This site asks a binder to solve two chemical problems at once. It offers exposed hydrophobic side chains, which favor being covered by something equally oily, but they lie among glutamates, which are costly to take out of water unless they find a polar partner. The target is a response regulator transcription factor from an Actinomycetes bacterium.

Target sequence: MTPFGMSTDGGQEQGPAGLGQGIGEKRDTIRVFLCDDVPEFRALMRFALEEDPVLHVVGEAGDGETAIEGVVSTAADVILLDLAMPDRDGLETIPRLREAAPSCSIIVLSGFSEARMGTQVRDAGANGYVEKGESFAGIRRAVRRATAAPDGG

The starting design is a 70-residue minibinder: DYYEYLKPLFRRALRVMAEYLEERGLTLSPDEVTQFLAAVAFYAHNHGGPIDDAAIEDILEEVIERLARR

The predicted pose of the binder on its target:
């Protein structure tokens, strides 16, 4: 038992070996955008992510359309995108994000298992899939993997 | 702003959980911790007053019972 980011597993996510060195731009942070229609869940995800000082939530949205605009305006490196939003929603947003923000990694965060939905979301353009029951450390690991720098700067 | 309210509550909830579990020799999986914090956030949304440690403990016990007997 323990809060995420503290001594629970000991072997919990440590961040990729080269991340702090390789991202050398003007900062060592990964810019994360959150899209989920439940404000409490967005707050929980922000809490989970910001316990890692490399991860910085730069924006949030409650629907896909607002998320597309926000990802572009904030220049987010990665979006955590919920599939089960009302309206037009998570799956339809993925290809639109791919087109509007081609360099933003798309990680789907969903209550459905990856076995059920993973192929469909990857075919739509997603870069990763995380189940909502995943640990905070697992979520942070998925984000870091999706944005690992190819060369460093 | 809403996050500014919830962040210290989440931290306090984790402290209460850690003390509660240690005193009883219990552990929670990461999924159970996530469910607990989500429940705290929903409780806070639905209640207008301060949330004391006893309420947090009640939420924790409900989550433990709901997720499974281990």
């Amino acid at each position: 038992m323990t809060p995420f980011g503290m001594s629970t597993d000991g072997g919990q996510e440590q961040g990729p070996a080269g991340l702090g060195q390789g991202i050398g731009e003007k900062r060592d942070t990964i810019r994360v955008f959150l899209c989920d229609d439940v404000p409490e869940f967005r707050a929980l995800m922000r809490f989970a992510l910001e316990e890692d000082p490399v991860l910085h939530v730069v924006g949030e949205a409650g629907d896909g359309e607002t998320a597309i605009e926000g990802v572009v305006s904030t220049a987010a490196d990665v979006i955590l995108l919920d599939l089960a939003m009302p309206d037009r929603d998570g799956l339809e947003t993925i290809p639109r994000l791919r087109e509007a923000a081609p360099s933003c990694s798309i990680i789907v965060l969903s209550g459905f298992s990856e076995a059920r939905m993973g192929t469909q979301v990857r075919d739509a353009g997603a870069n990763g899939y995380v189940e909502k029951g995943e640990s905070f450390a697992g979520i942070r690991r998925a984000v870091r993997r999706a944005t690992a720098a190819p060369d460093g700067g | 702003d809403y996050y500014e309210y919830l962040k210290p509550l989440f931290r306090r909830a984790l402290r209460v959980m850690a003390e509660y579990l240690e005193e009883r020799g219990l552990t929670l999986s990461p999924d159970e911790v996530t469910q607990f914090l989500a429940a705290v956030a929903f409780y806070a949304h639905n209640h207008g007053g301060p949330i004391d440690d006893a309420a947090i403990e009640d939420i924790l016990e409900e989550v433990i019972e709901r997720l499974a007997r281990r």

The binder's first helix lies along the target's A43, L44 and F47. Its second reaches the target's V38, L44, S135 and F136, and both meet the target's E40. Each candidate makes one or two swaps in the template, meaning the best design so far. All structures and binding effects here come from computation, not measurement.

## Candidate 1: Y2→A and L28→F

The Y2→A, L28→F variant is predicted to engage the target about as strongly as the template. The binder's Y2, in helix 1, rests against the target's P39 and E40 and hydrogen bonds to E40; alanine does neither. Loop position 28 has no lasting target contact with either side chain. The binder shifts, its P30 leaving the target's S135 while its Y3 gains a hydrogen bond to the target's E50, which may offset the losses. The template stays.

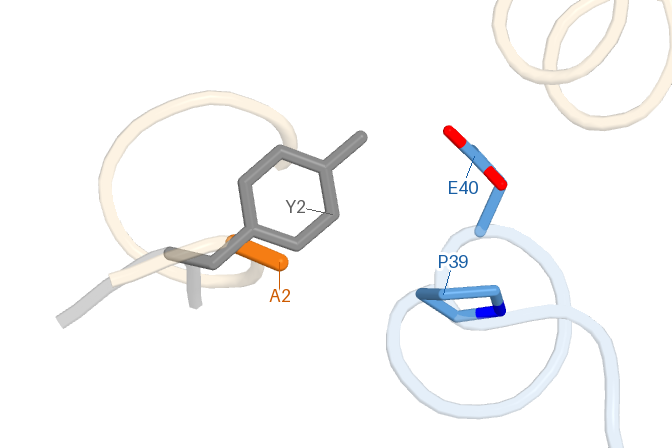
Y2→A beside the target's P39 and E40, with the old side chain gray, the new one orange and target residues blue. Dashes in these pictures mark polar contacts in a single prediction; some don't hold up in repeat predictions, and the text doesn't count them.

## Candidate 2: F10→V and L21→F

These swaps bring a large loss in predicted affinity. The binder's F10, in helix 1, covers the target's A43, L44 and F47, while L21 in the same helix makes no regular contact. The variant cannot be placed reliably. Valine may be too short to span that hydrophobic patch, though L21→F could also be responsible. Neither swap is kept.

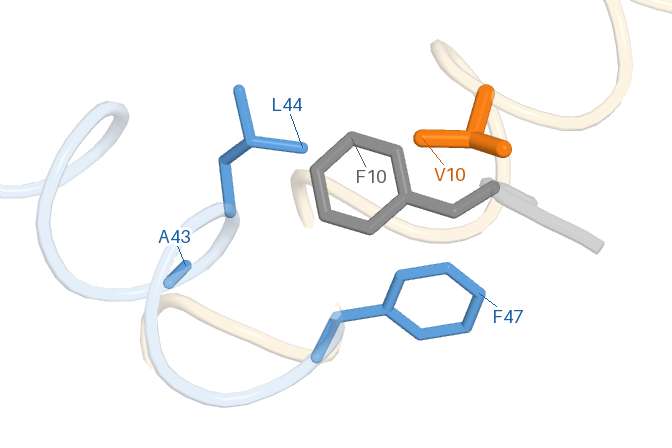
F10→V with the target's A43, L44 and F47.

## Candidate 3: L14→G

The L14→G variant should bind far less tightly than the template. The binder's L14 leans on the target's F47 from helix 1, and with glycine no dependable binding arrangement emerges. Glycine removes the side chain and tends to loosen helices, and either effect could explain the loss. Leucine stays.

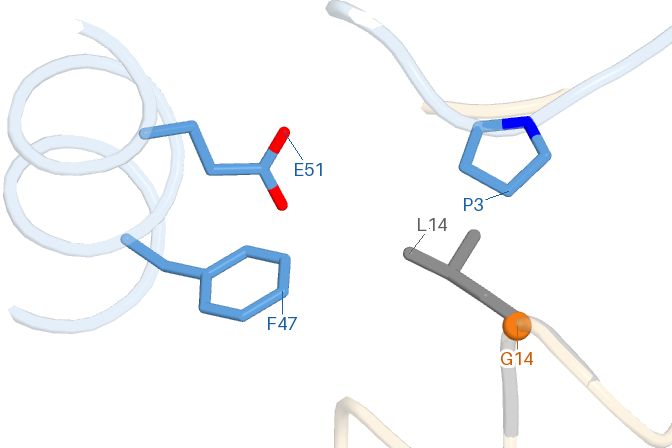
L14→G, laid onto the earlier design's pose, with the target's P3, F47 and E51.

## Candidate 4: L26→W and L37→Y

This variant is predicted to engage the target less strongly than the template. The binder's L37, in helix 2, nestles against the target's L44 and F136, whereas loop residue L26 has no persistent contact. The new complex is uncertain. Tyrosine may be too bulky or polar for that spot, but the tryptophan's effect cannot be separated out. Both swaps are dropped.

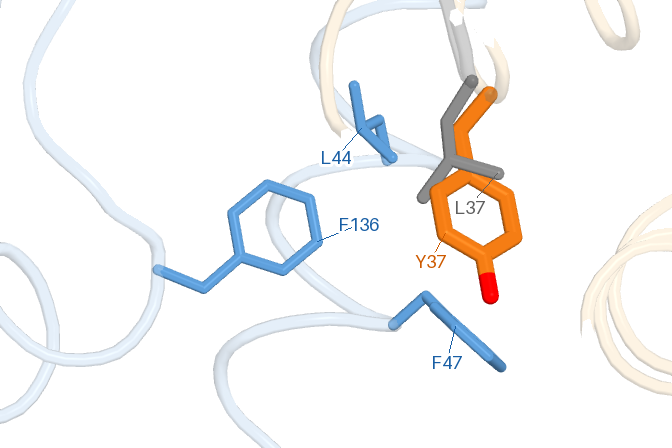
L37→Y with the target's L44, F47 and F136.

## Candidate 5: F10→E and L21→F

Predicted affinity falls steeply with this pair, and the binder's placement is again unreliable. Glutamate would put a charge where the binder's F10 covers the target's A43, L44 and F47, a poor chemical match. However, this candidate shares L21→F with candidate 2, so neither isolates position 10. The template is unchanged.

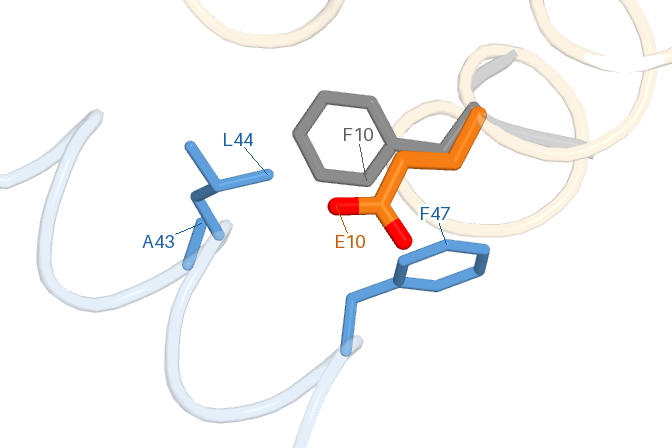
F10→E, laid onto the earlier design's pose, with the target's A43, L44 and F47.

## Candidate 6: H45→R

The H45→R variant should bind far more tightly than the template. The binder's H45, in helix 2, touches the target's E40 and hydrogen bonds to it. Arginine keeps the contact and forms a salt bridge, probably because its long, reliably positive side chain suits a carboxylate better than a mostly neutral histidine does. The target's E50 also gains a hydrogen bond from the binder's Y3 and a salt bridge from its K7. This becomes the template.

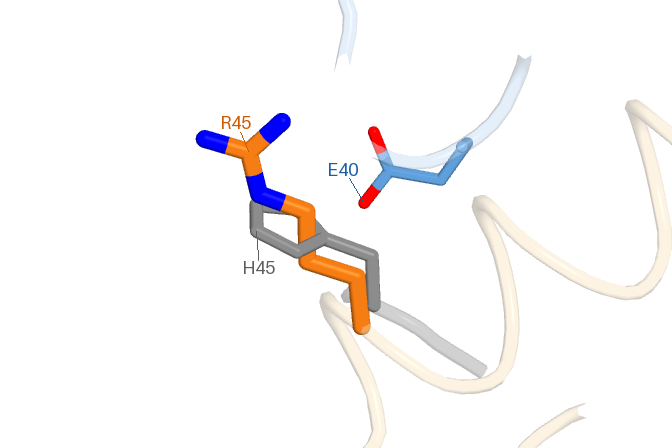
H45→R with the target's E40.

## Candidate 7: R11→I and L37→I

This variant is computed to engage the target much less strongly than the new template, and it has no trustworthy pose. The binder's R11 lies against the target's F47 from helix 1, and its L37 against the target's L44 and F136. Isoleucine lacks arginine's reach and charge and branches closer to the backbone than leucine, so either fit could suffer. Neither swap is carried forward.

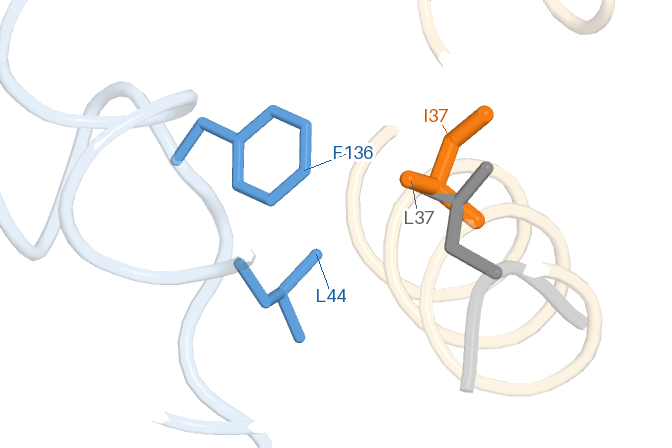
L37→I with the target's L44 and F136.

## Candidate 8: D31→G

D31→G leaves predicted affinity about level. In the template, the binder's D31, in helix 2, sits against the target's loop residue G133. Glycine only grazes the target's G133 and S135, and the binder's P30 loses its contact with S135. This edge of the interface seems to contribute little. The template keeps D31.

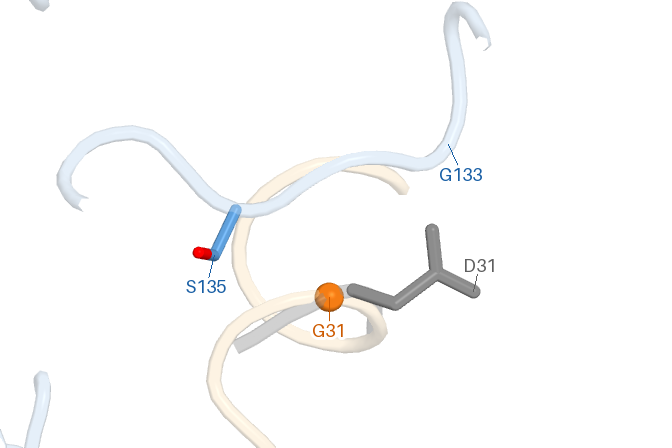
D31→G with the target's G133 and S135, the old binder laid onto the new pose.

## Candidate 9: Y3→H

The Y3→H variant should bind much less tightly than the template. The binder's Y3, in helix 1, spreads over the target's A43, R46, F47 and E50 and hydrogen bonds to E50. With histidine, the complex cannot be modelled convincingly. The smaller, more polar ring probably cannot reproduce tyrosine's fit. Y3 stays.

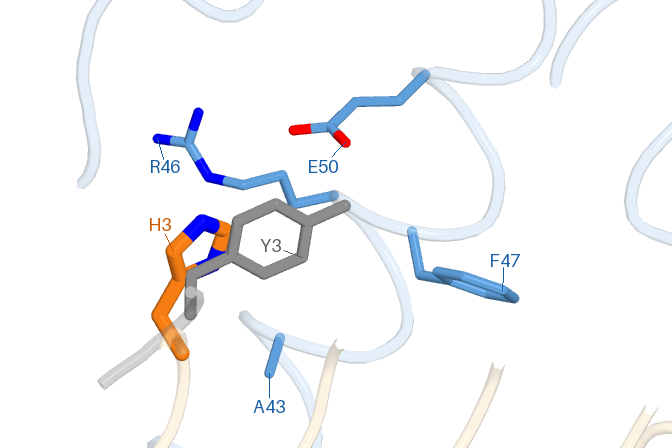
Y3→H with the target's A43, R46, F47 and E50.

## Candidate 10: Y2→N and R45→Y

This variant is predicted to engage the target far less strongly, with no reliable placement. The swaps replace both the binder's Y2, which hydrogen bonds to the target's E40, and its R45, which forms the salt bridge. Since Y2 was lost without net cost in candidate 1, the missing positive charge is the likelier cause, although the pair cannot prove it. Both are discarded.

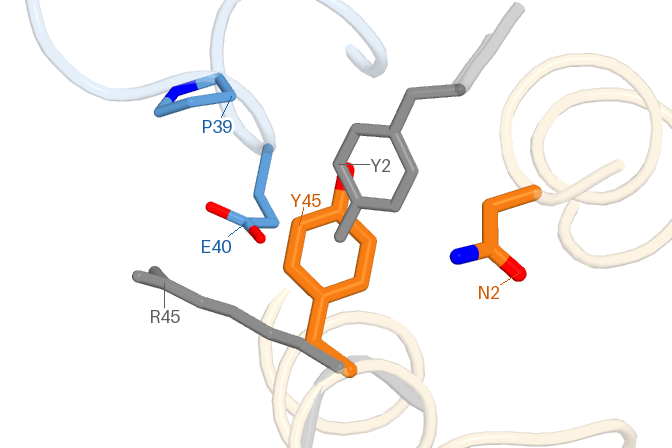
R45→Y and Y2→N, laid onto the earlier design's pose, with the target's P39 and E40.

## Candidate 11: R11→Q and A41→E

The result is a large drop in predicted affinity and an uncertain complex. Glutamine shortens and neutralizes the binder's R11 beside the target's F47. In helix 2, the binder's A41 sits directly against the target's E40, where a glutamate would plausibly cause both crowding and repulsion. Either swap could be at fault, and the template stands.

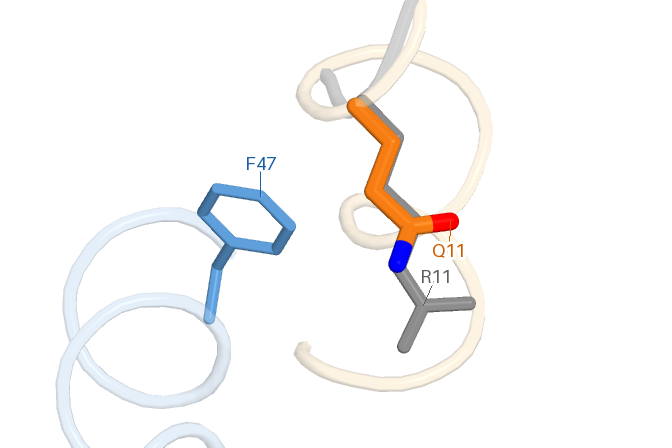
R11→Q, laid onto the earlier design's pose, with the target's F47.

## Candidate 12: L14→N and D31→P

This variant should bind less tightly than the template. The binder's N14 only brushes the target's F47, where leucine made firm contact, and its P31 has similarly faint contact with the target's G133. Position 31 tolerated glycine, so suspicion falls on asparagine, which is short, polar and a poor helix former. Proline may have its own cost, however. Neither is kept.

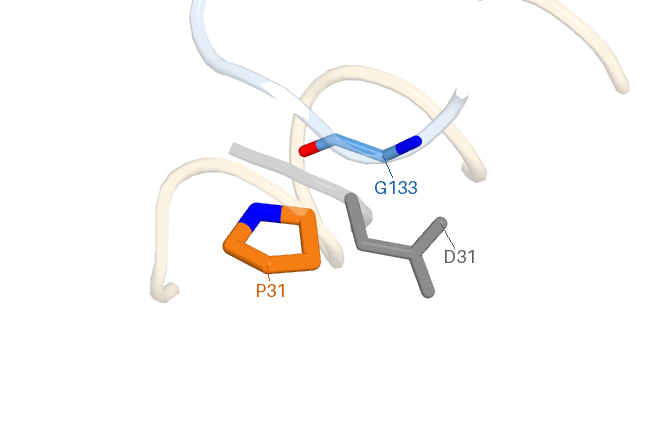
D31→P with the target's G133.

## Candidate 13: L14→E and V16→I

This variant is predicted to engage the target more strongly than the template. The binder's E14 still lies against the target's F47, but brings a like charge near the target's E51. Position 16, in helix 1, has no lasting target contact before or after, and the binder's Y3 and K7 lose their links to the target's E50. These contacts do not explain the gain. Glutamate and isoleucine might help the helix itself, but neither is tested alone. Both enter the template.

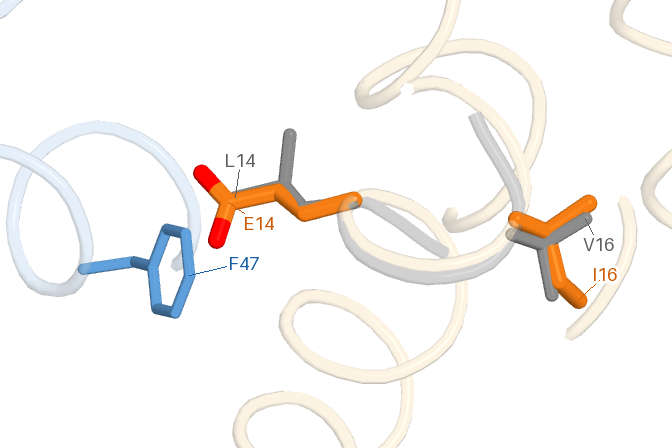
L14→E and V16→I, with the target's F47.

## Candidate 14: F10→Y

F10→Y causes a large loss in predicted affinity. Tyrosine keeps phenylalanine's contacts with the target's A43, L44 and F47 and adds a hydrogen bond to the backbone of the target's E40. The binder's L6 settles against the target's A43, but its F42 loses the target's V38 and E40. Making room for the hydroxyl may disturb helix 2's fit, so an extra hydrogen bond need not be a net benefit. F10 stays.

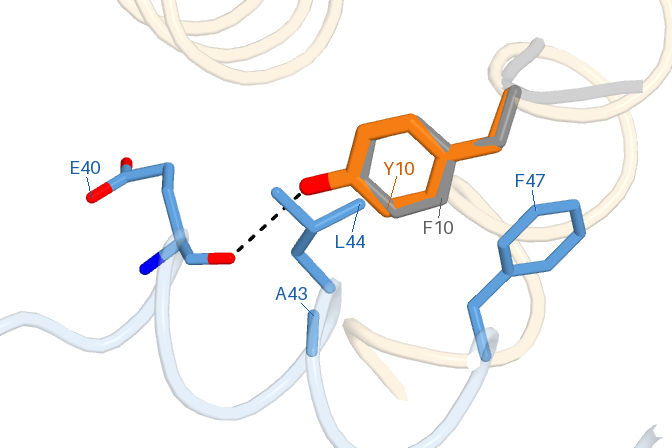
F10→Y with the target's E40, A43, L44 and F47.

## Candidate 15: Y3→W and D31→G

This variant should bind far less tightly than the template. Like tyrosine, the binder's W3 touches the target's A43, R46 and F47, but the neighboring Y2 loses the target's P39 and E40, hydrogen bond included. The binder's G31 just skims the target's G133. D31→G alone was neutral in an earlier template, which suggests that the larger ring is the trouble, perhaps by unsettling the start of helix 1. Both swaps are dropped.

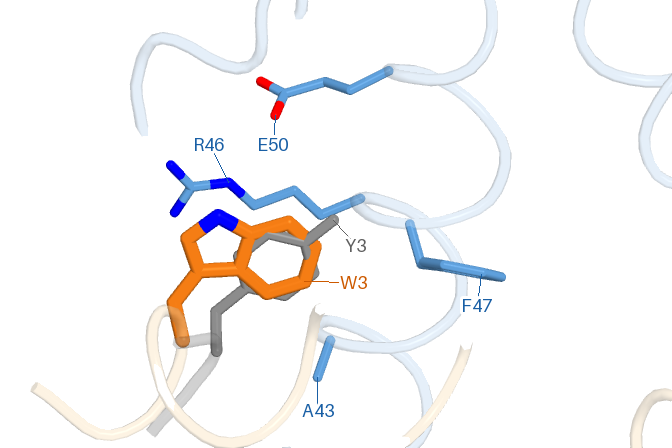
Y3→W with the target's A43, R46, F47 and E50.

## Candidate 16: L6→W and E14→Y

This variant is computed to engage the target much less strongly, and its position is unresolved. In the template's helix 1, L6 makes only glancing contact with the target's A43, and E14 rests against the target's F47. Large rings at these positions may crowd the interface, though the blame cannot be divided. The template is retained.

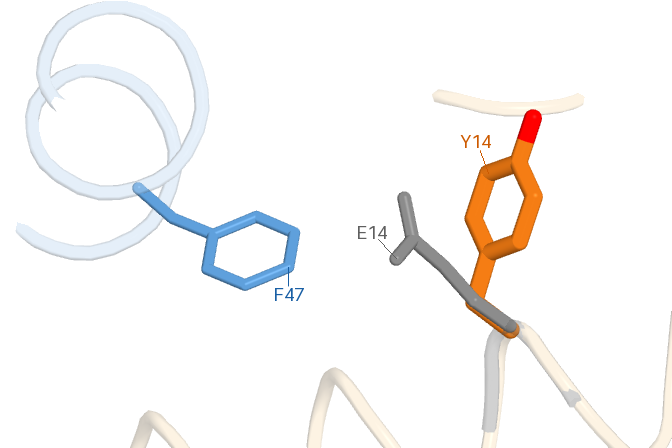
E14→Y, laid onto the earlier design's pose, with the target's F47.

## Candidate 17: D1→S and A38→V

These swaps yield a gain in predicted affinity. The binder's first residue makes no regular target contact as aspartate or serine. In helix 2, the binder's A38 lightly touches the target's L44, and valine also brushes the target's F41. The binder's E14 is no longer close to the target's E51. Better hydrophobic filling or less negative charge near an acidic site could help, but neither swap is isolated. Both are kept.

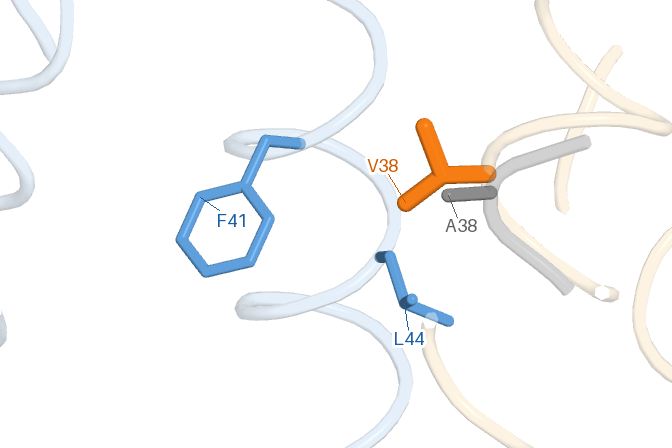
A38→V with the target's F41 and L44.

## What this target wants

The best design is candidate 17, which carries D1→S, L14→E, V16→I, A38→V and H45→R. It is predicted to bind far better than the starting design, with a confidently modelled interface.

Final sequence: SYYEYLKPLFRRAERIMAEYLEERGLTLSPDEVTQFLVAVAFYARNHGGPIDDAAIEDILEEVIERLARR

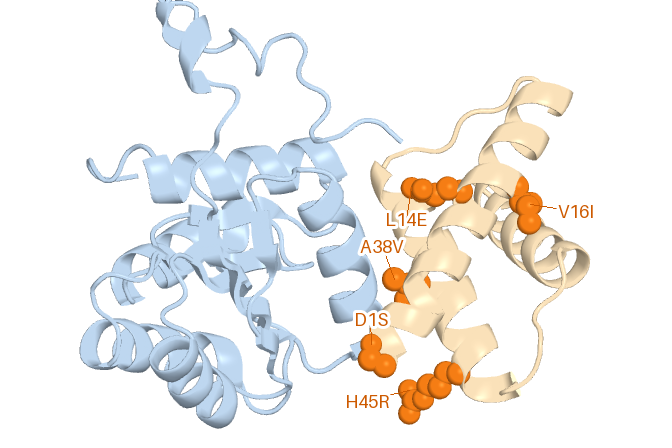
The whole final complex, with the target pale blue, the binder pale orange and side chains that differ from the start as orange spheres.

The predictions favor closely fitted aromatic rings over the target's A43, L44 and F47: phenylalanine at binder position 10 and tyrosine at position 3. At the target's E40 they favor a positive partner, arginine at position 45, with the binder's Y2, A41 and F42 around it.

Other preferences rest on paired swaps and are less certain. The binder's L37 suits the target's L44 and F136, with valine accepted next door at position 38. The binder's K7, R11 and E14 lay long side chains against the target's F47, and in the final model R11 also forms a salt bridge with the target's E51. Binder positions 2 and 31 appear more forgiving.

The predictions argue against glycine at binder position 14, histidine at 3 and even one added hydroxyl at 10. More tentatively, they disfavor bulkier rings along the contact face of helix 1, replacing R11 or L37, and putting an acid directly against the target's E40.